# Fitting a helical minibinder to a bacterial DUF5666 protein

The site on this bacterial DUF5666 domain-containing protein posed a problem of mixed chemistry. Leucine and valine side chains on its strands lay among polar and charged groups, mostly acidic, so a binder had to cover a nonpolar surface while accommodating neighbors that prefer water.

Target sequence: MTRRLTISAAFALLLLGAPGMSAHDEFRIIGTIAKRQESQLDVKTKEGKTISIALNKETFISRDKKKVAIAELRIGRSVVVDALGDSIDELVALEVRLVPSLAAAPAK

Starting 69-residue minibinder: DYEYEYEQYEREERILRVVLRAVKNGERAGIRILRYILREKNPMYIRILIKLIREDPEVIYYIYLVLLA

Folding the sequences together gives this model.
Amino acid sequence: MTRRLTISAAFALLLLGAPGMSAHDEFRIIGTIAKRQESQLDVKTKEGKTISIALNKETFISRDKKKVAIAELRIGRSVVVDALGDSIDELVALEVRLVPSLAAAPAK
Amino acid sequence: DYEYEYEQYEREERILRVVLRAVKNGERAGIRILRYILREKNPMYIRILIKLIREDPEVIYYIYLVLLA
Repeated sequence: MTRRLTISAAFALLLLGAPGMSAHDEFRIIGTIAKRQESQLDVKTKEGKTISIALNKETFISRDKKKVAIAELRIGRSVVVDALGDSIDELVALEVRLVPSLAAAPAK
Repeated sequence: DYEYEYEQYEREERILRVVLRAVKNGERAGIRILRYILREKNPMYIRILIKLIREDPEVIYYIYLVLLA
């Protein structure tokens, strides 16, 4: 059986942060929280694409390098998500960092 | 600065904890990632998995299920 890397992860290839000894691709998703569910975070990128990322209680959520509660992940907040997966369609969040909004447009 | 290898080990352990939790929750992403990790048979991941099994034997069932699927 031939191992395959997903081609749909082209965006993620530009964002390889720590390729070390990892046996899988890491993705860095930058954008605004568009939807939040109990175990899922949807992030809208500047390209307009919405990427769904699974959350769990092991996901590290922070602001200014300090851990914050998952409740801080509110719609409209700007985030940088480090996620794991073999394609952009099946991602699990390793870390979510709340960052200052660079374009502070009001969200409805 | 602490040793670079220690920081890499901690990061990979955090990765495995996230993945195993995702498998426990029934997330397809977790199942696929764990299967990929097990196929690579990376010694670092194997050592981490042994540690995690000692903490929670339930991890054995997740490894078994992923390998059989």

All structures were computed, and every binding effect is a prediction rather than a measurement. Each round made swaps in the best binder so far, called the reference, and was compared with it.

## Round 1

For the variant carrying I15F, R17K and A29L, predicted affinity was far lower than for the starting design. Binder Ile15 had rested against target His24, Leu84 and Leu94, while binder Arg17 and Ala29 had met target Glu58 and Glu90, respectively. The variant could not be placed reliably. A phenylalanine ring may have been too bulky, but no swap was isolated.

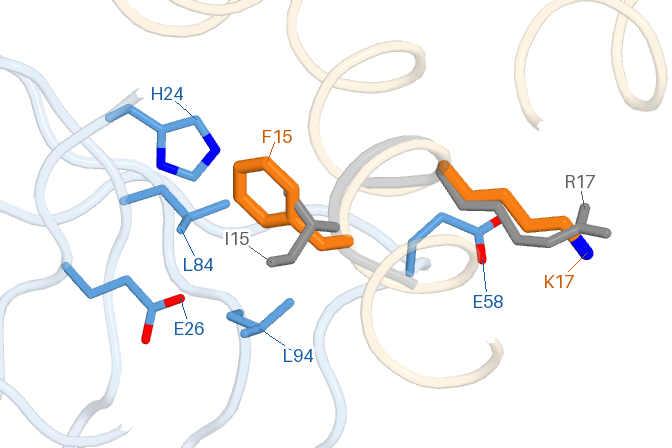
I15F and R17K laid onto the earlier pose near target His24, Glu58, Leu84 and Leu94, with old side chains gray, new ones orange and target residues blue. Here and below, any dashes link polar atoms that lie close in one sampled model; the discussion ignores those that don't recur across predictions.

## Round 2

The Q8S, I15M and V18I swaps seemed to hurt predicted binding severely. Binder Gln8 had no stable contact, but Val18 had made a backbone hydrogen bond with target Asn56 and touched target Glu58, Val92 and Leu94. No dependable pose emerged. Positions 15 and 18 both stayed hydrophobic, suggesting that shape mattered too.

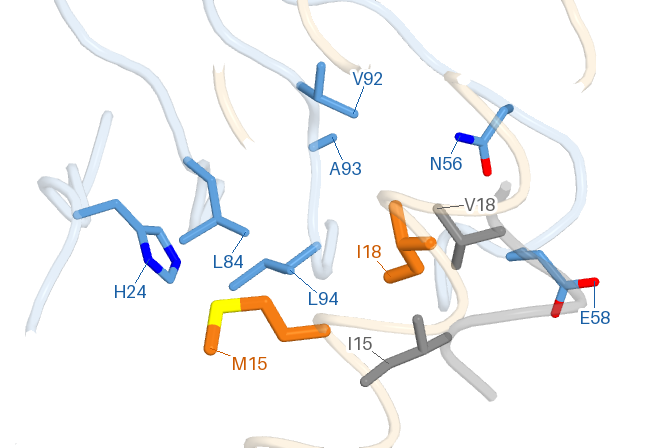
V18I and I15M near target Asn56, Leu84, Val92 and Leu94.

## Round 3

Following A29L alone, predicted binding was enhanced, and this variant became the reference. Alanine on helix 2 had reached only target Glu90, whereas leucine also reached target Leu91 and Val92, probably burying more nonpolar surface. This swap was therefore an unlikely cause of the loss in round 1.

The binder also shifted, bringing its Arg14 against target Phe60 and into a salt bridge with target Glu95. Binder Ile15 left target His24, and binder Arg28 lost its salt bridge to target Glu90.

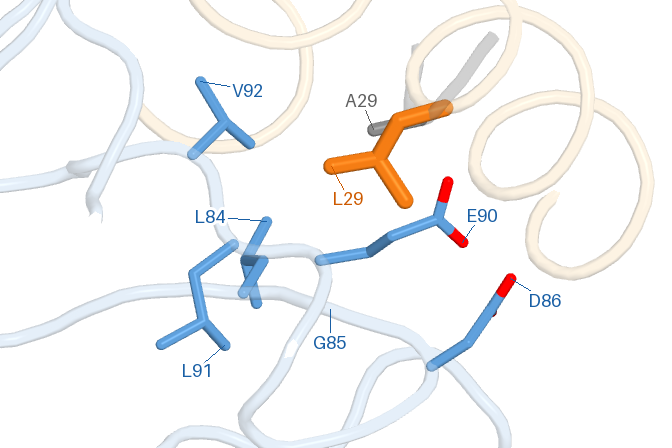
A29L near target Glu90, Leu91 and Val92, with the old binder laid onto the new pose.

## Round 4

The predicted affinity conferred by A22Q, I33L and R39E exceeded that of the reference, and all three were kept. Binder Ala22 had only grazed target Asn56; glutamine hydrogen-bonded to it and lay against target Val92. Leucine at 33 touched target His24 and Leu84 more lightly than isoleucine had, and position 39 lost its faint contacts. Elsewhere, binder Arg14 met target Leu94, and binder Tyr45 hydrogen-bonded to target His24. The new hydrogen bonds plausibly helped, though no swap could be credited alone.

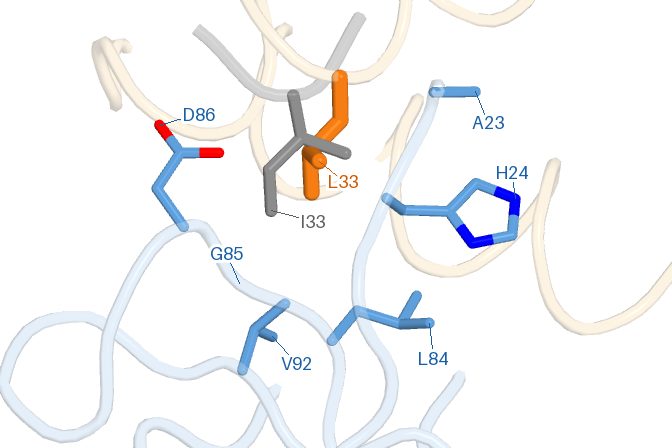
I33L near target His24, Leu84, Asp86 and Val92.

## Round 5

Following R21E and Y36R, the binder was predicted to bind more strongly, and both swaps were retained. Binder Tyr36 had leaned on target Ala23, while arginine formed a salt bridge with target Asp86. Position 21 stayed against target Asn56, Lys57 and Glu58, exchanging a like-charge neighbor at Lys57 for one at Glu58. The salt bridge was the simpler explanation, but was not tested separately.

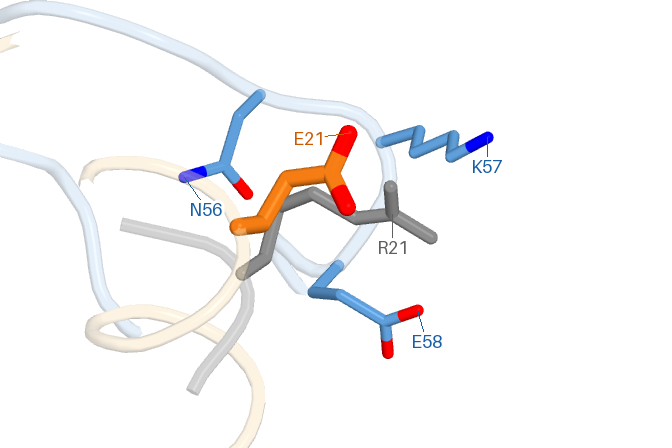
R21E beside target Asn56, Lys57 and Glu58.

## Round 6

The R14K, R17N and R36L variant behaved in the model as a severely compromised binder. Arginines 14 and 36 of the binder had paired with target Glu95 and Asp86, and its Arg17 had touched target Glu58. Removing positive charge beside these acids may have been costly, although there was no reliable pose to inspect.

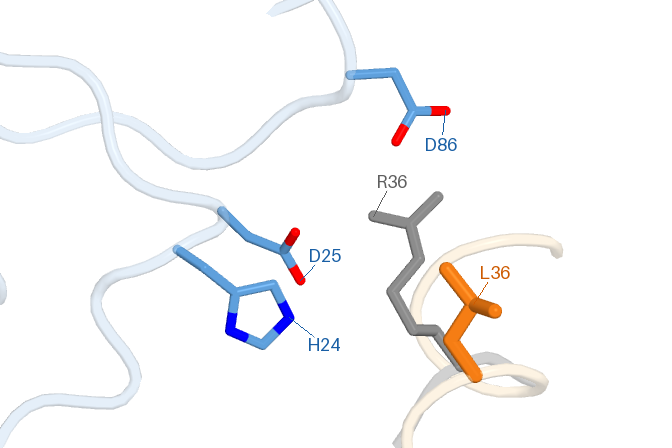
R36L laid onto the earlier pose near target His24, Asp25 and Asp86.

## Round 7

For the Y61N, V66A and L68N variant, computed affinity was higher, making it the reference. All three swaps made helix 4 less hydrophobic. None of these positions contacted the target consistently before or after, so contacts did not explain the gain.

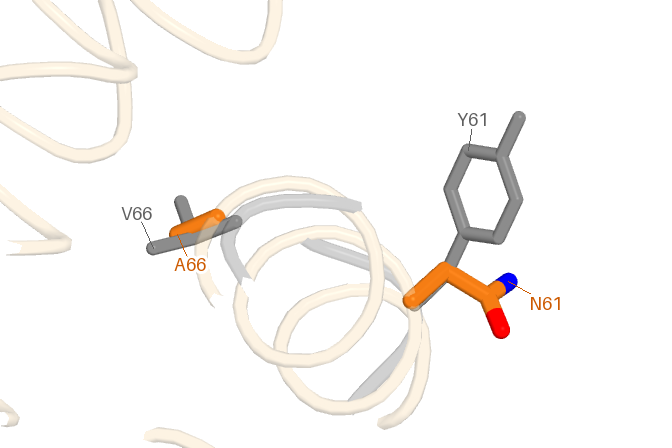
Y61N and V66A, with the old binder laid onto the new pose and no target residue close enough to draw.

## Round 8

The I46M and I60L swaps seemed to do little to predicted binding and were not kept. Both preserved hydrophobic character, on helices 3 and 4, and neither made or broke a lasting target contact.

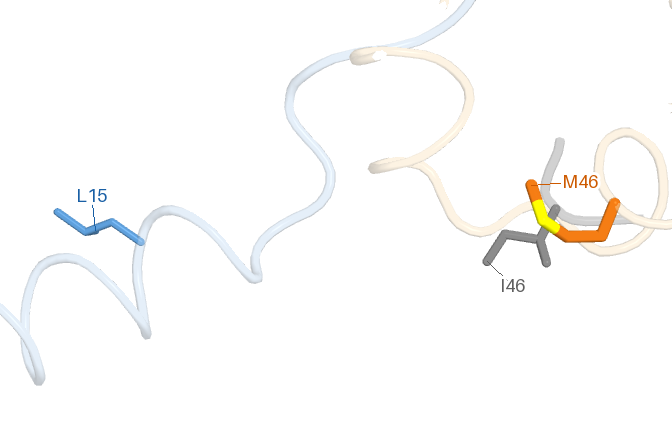
I46M near target Leu15.

## Round 9

Following Y2E, E5I and I46M, modeled binding was essentially unaltered, and the reference stood. The first two swaps relocated a negative charge near the start of helix 1, and all three positions remained without stable target contacts.

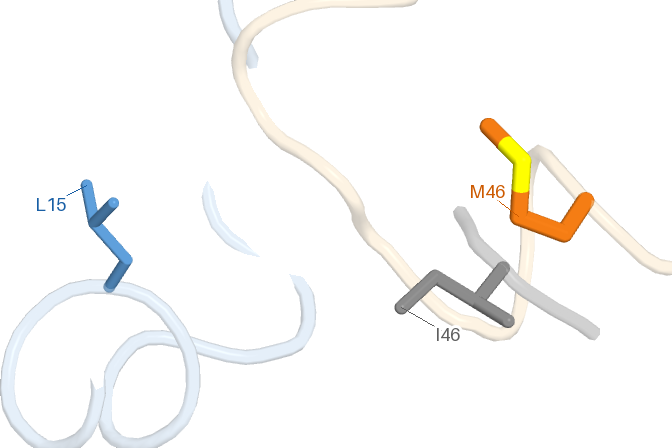
I46M shown with target Leu15.

## Round 10

The expected affinity conferred by K41R roughly equaled that of the reference, so lysine stayed. This binder loop position kept its positive charge, and neither side chain found a regular partner on the target.

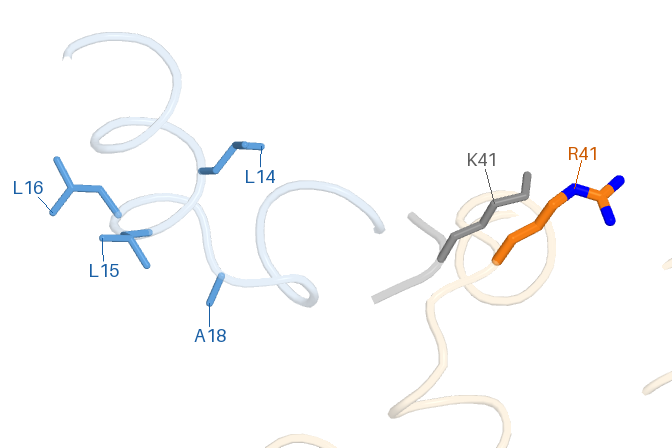
K41R near target Leu14, Leu15, Leu16 and Ala18.

## Round 11

Following R14H, R17L and Q22L, the binder was predicted to bind more weakly. Position 14 gave up its salt bridge to target Glu95; histidine instead hydrogen-bonded to the backbone of target Glu58 and Leu94 and lay against target Phe60 and Leu94. Binder Leu17 still touched target Glu58. Binder Leu22 kept contact with target Val92 but lacked the amide that had bonded to target Asn56. The lost polar interactions apparently outweighed the new contacts.

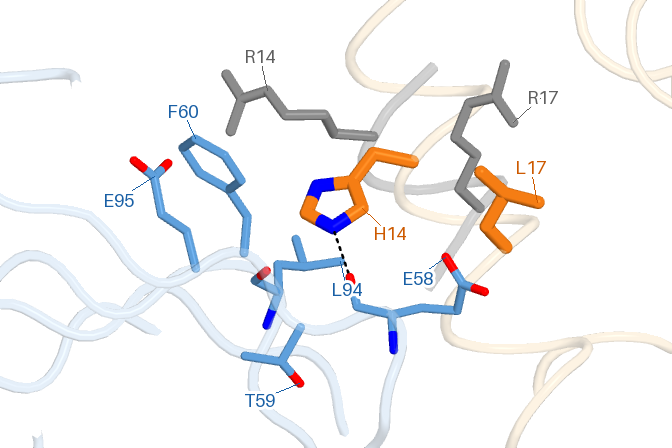
R14H and R17L near target Glu58, Phe60, Leu94 and Glu95.

## Round 12

The R14M, L33H and E40M variant behaved in the predictions as a compromised binder. Binder Met14 touched target Leu94 but could not form a salt bridge with target Glu95. Binder His33 replaced light contacts with packing against target His24 and Leu84 and a hydrogen bond to the backbone of target Ala23, while position 40 lost its own bond to that backbone.

Binder Gln22 also lost its hydrogen bond to target Asn56, and binder Leu29 left target Leu91. The two polar losses shared with round 11 suggested a common cause.

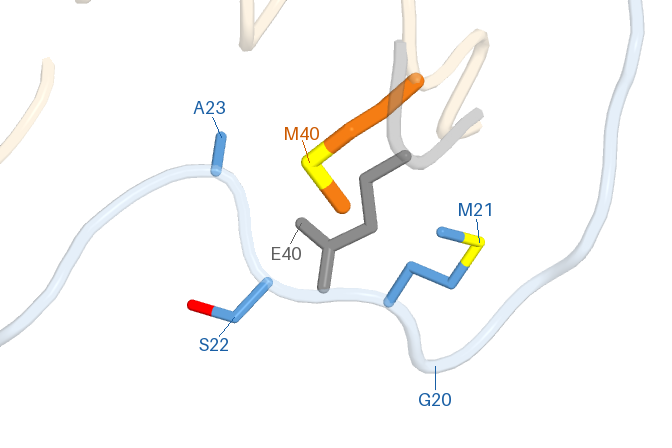
E40M near target Met21, Ser22 and Ala23.

## Round 13

For the D1S, Y6R and I50E variant, predicted affinity was higher, and the swaps were carried forward. They removed an N-terminal acid and placed charges on helices 1 and 3. None of these positions engaged the target steadily in either design, leaving the improvement unexplained.

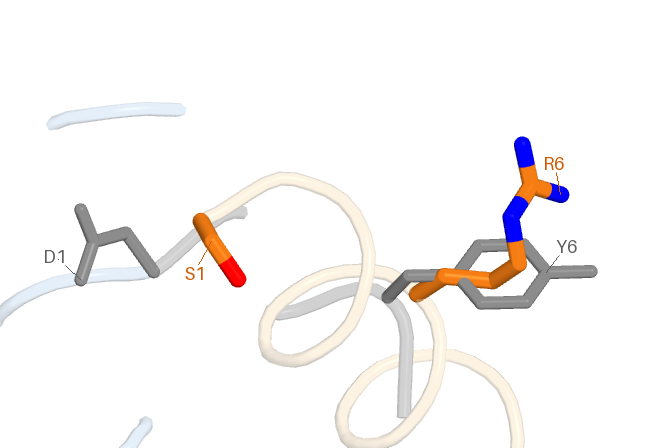
D1S and Y6R, with the old binder laid onto the new pose and no target residue within drawing range.

## Round 14

The Q8K, R28H and E40I swaps seemed to leave computed affinity about the same and were dropped. Binder Glu40 by then only brushed target Met21, whereas isoleucine settled against target Met21, Ser22 and Ala23. In the shifted pose, binder Lys41 and Ile46 reached target Leu16 and Leu14, respectively, while positions 8 and 28 stayed unengaged. Extra contact with this stretch apparently added little.

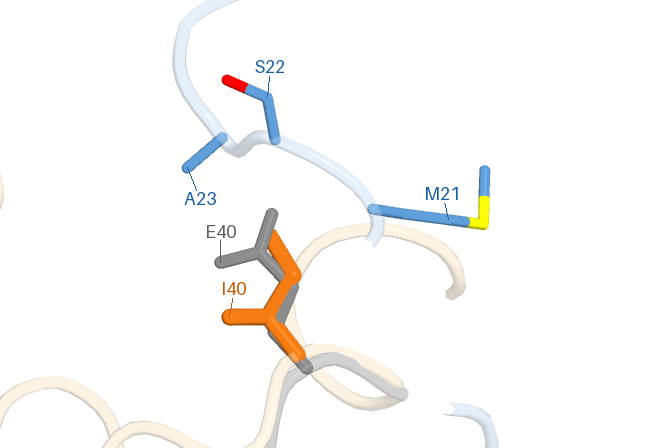
E40I near target Met21, Ser22 and Ala23, with the old binder laid onto the new pose.

## Round 15

Following E5I, R28A and R36K, predicted binding was largely unaltered, and the reference was retained. Despite a shift in pose, binder Lys36 preserved the salt bridge to target Asp86 and also touched target Ala23, suggesting that either positive side chain could serve. Positions 5 and 28 had no persistent partners.

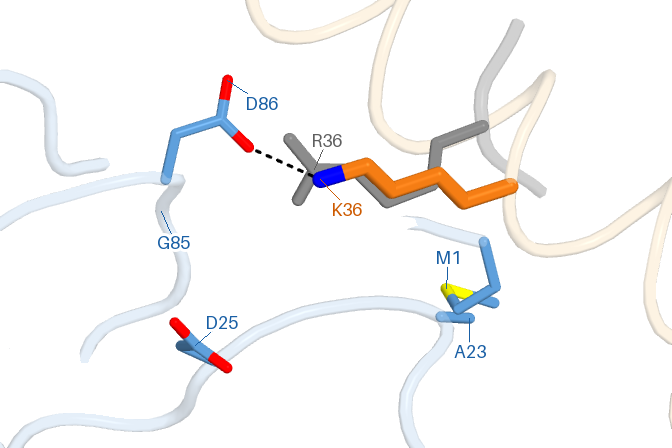
R36K near target Ala23, Asp25 and Asp86.

## Round 16

The modeled affinity conferred by L38I and N42E about matched that of the reference, and neither was adopted. Position 38 stayed off the interface, and loop position 42 lost a slight contact with target Met21. The binder moved and its Glu21 formed a salt bridge with target Lys57, without evident net benefit.

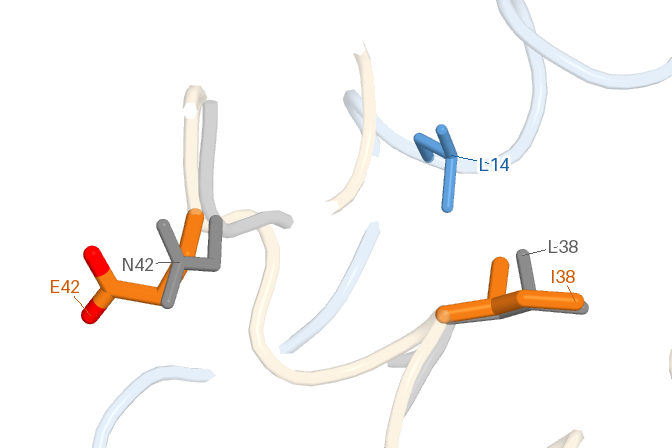
N42E and L38I with target Leu14, the old binder laid onto the new pose.

## Round 17

Following I60L alone, the binder was predicted to bind about as strongly as before, so isoleucine remained. Neither isomer at this helix 4 position held a target contact, in agreement with round 8.

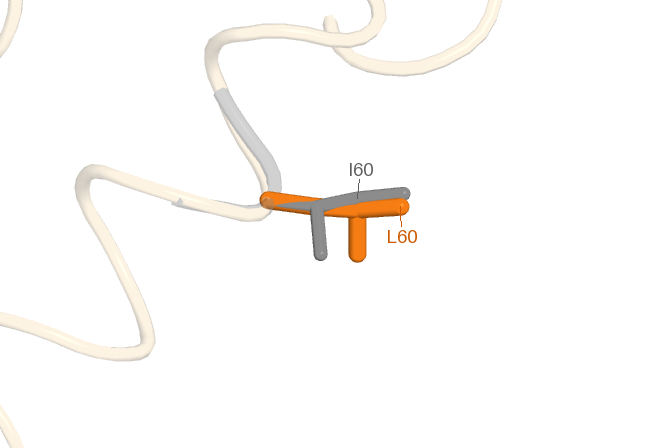
I60L, with the old binder laid onto the new pose and no target residue near enough to show.

## The resulting design and the target's preferences

The best design was the round 13 reference, which combined the swaps of rounds 3, 4, 5, 7 and 13. It was predicted to bind far better than the start, with a confidently modeled interface.

Final sequence: SYEYEREQYEREERILRVVLEQVKNGERLGIRLLRRILEEKNPMYIRILEKLIREDPEVINYIYLALNA

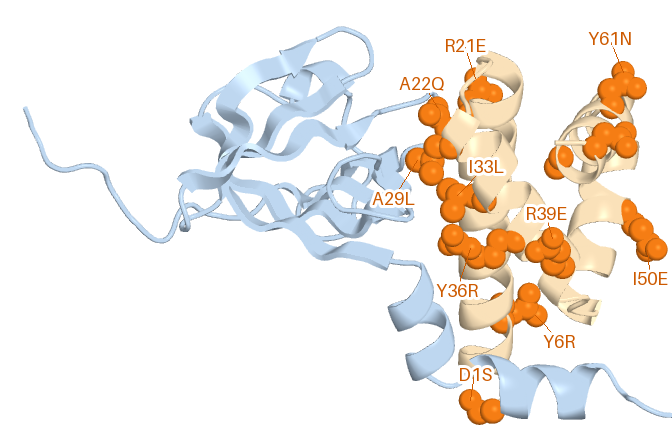
The final complex, with the target pale blue, the binder pale orange and side chains that differ from the start as orange spheres.

The predictions favored an aliphatic center, with binder Ile15, Val18 and Leu29 covering target Leu84, Leu91, Val92 and Leu94, beside a hydrogen-bonding glutamine at 22 for target Asn56. Around it they favored positive side chains facing acids: binder Arg11 for target Glu26, binder Arg32 for target Asp86 and Glu90, and arginine or lysine at 36 for target Asp86. Charge matching remained imperfect, with binder Glu21 near target Glu58 and binder Lys24 near target Lys57.

The predictions argued against replacing binder Ile15, Val18, Arg14 or Arg17, or putting leucine at 22 or 36, although all of this evidence came from combined swaps and the Arg14 salt bridge was absent from the final model. Added packing around target Met21 brought no clear predicted gain.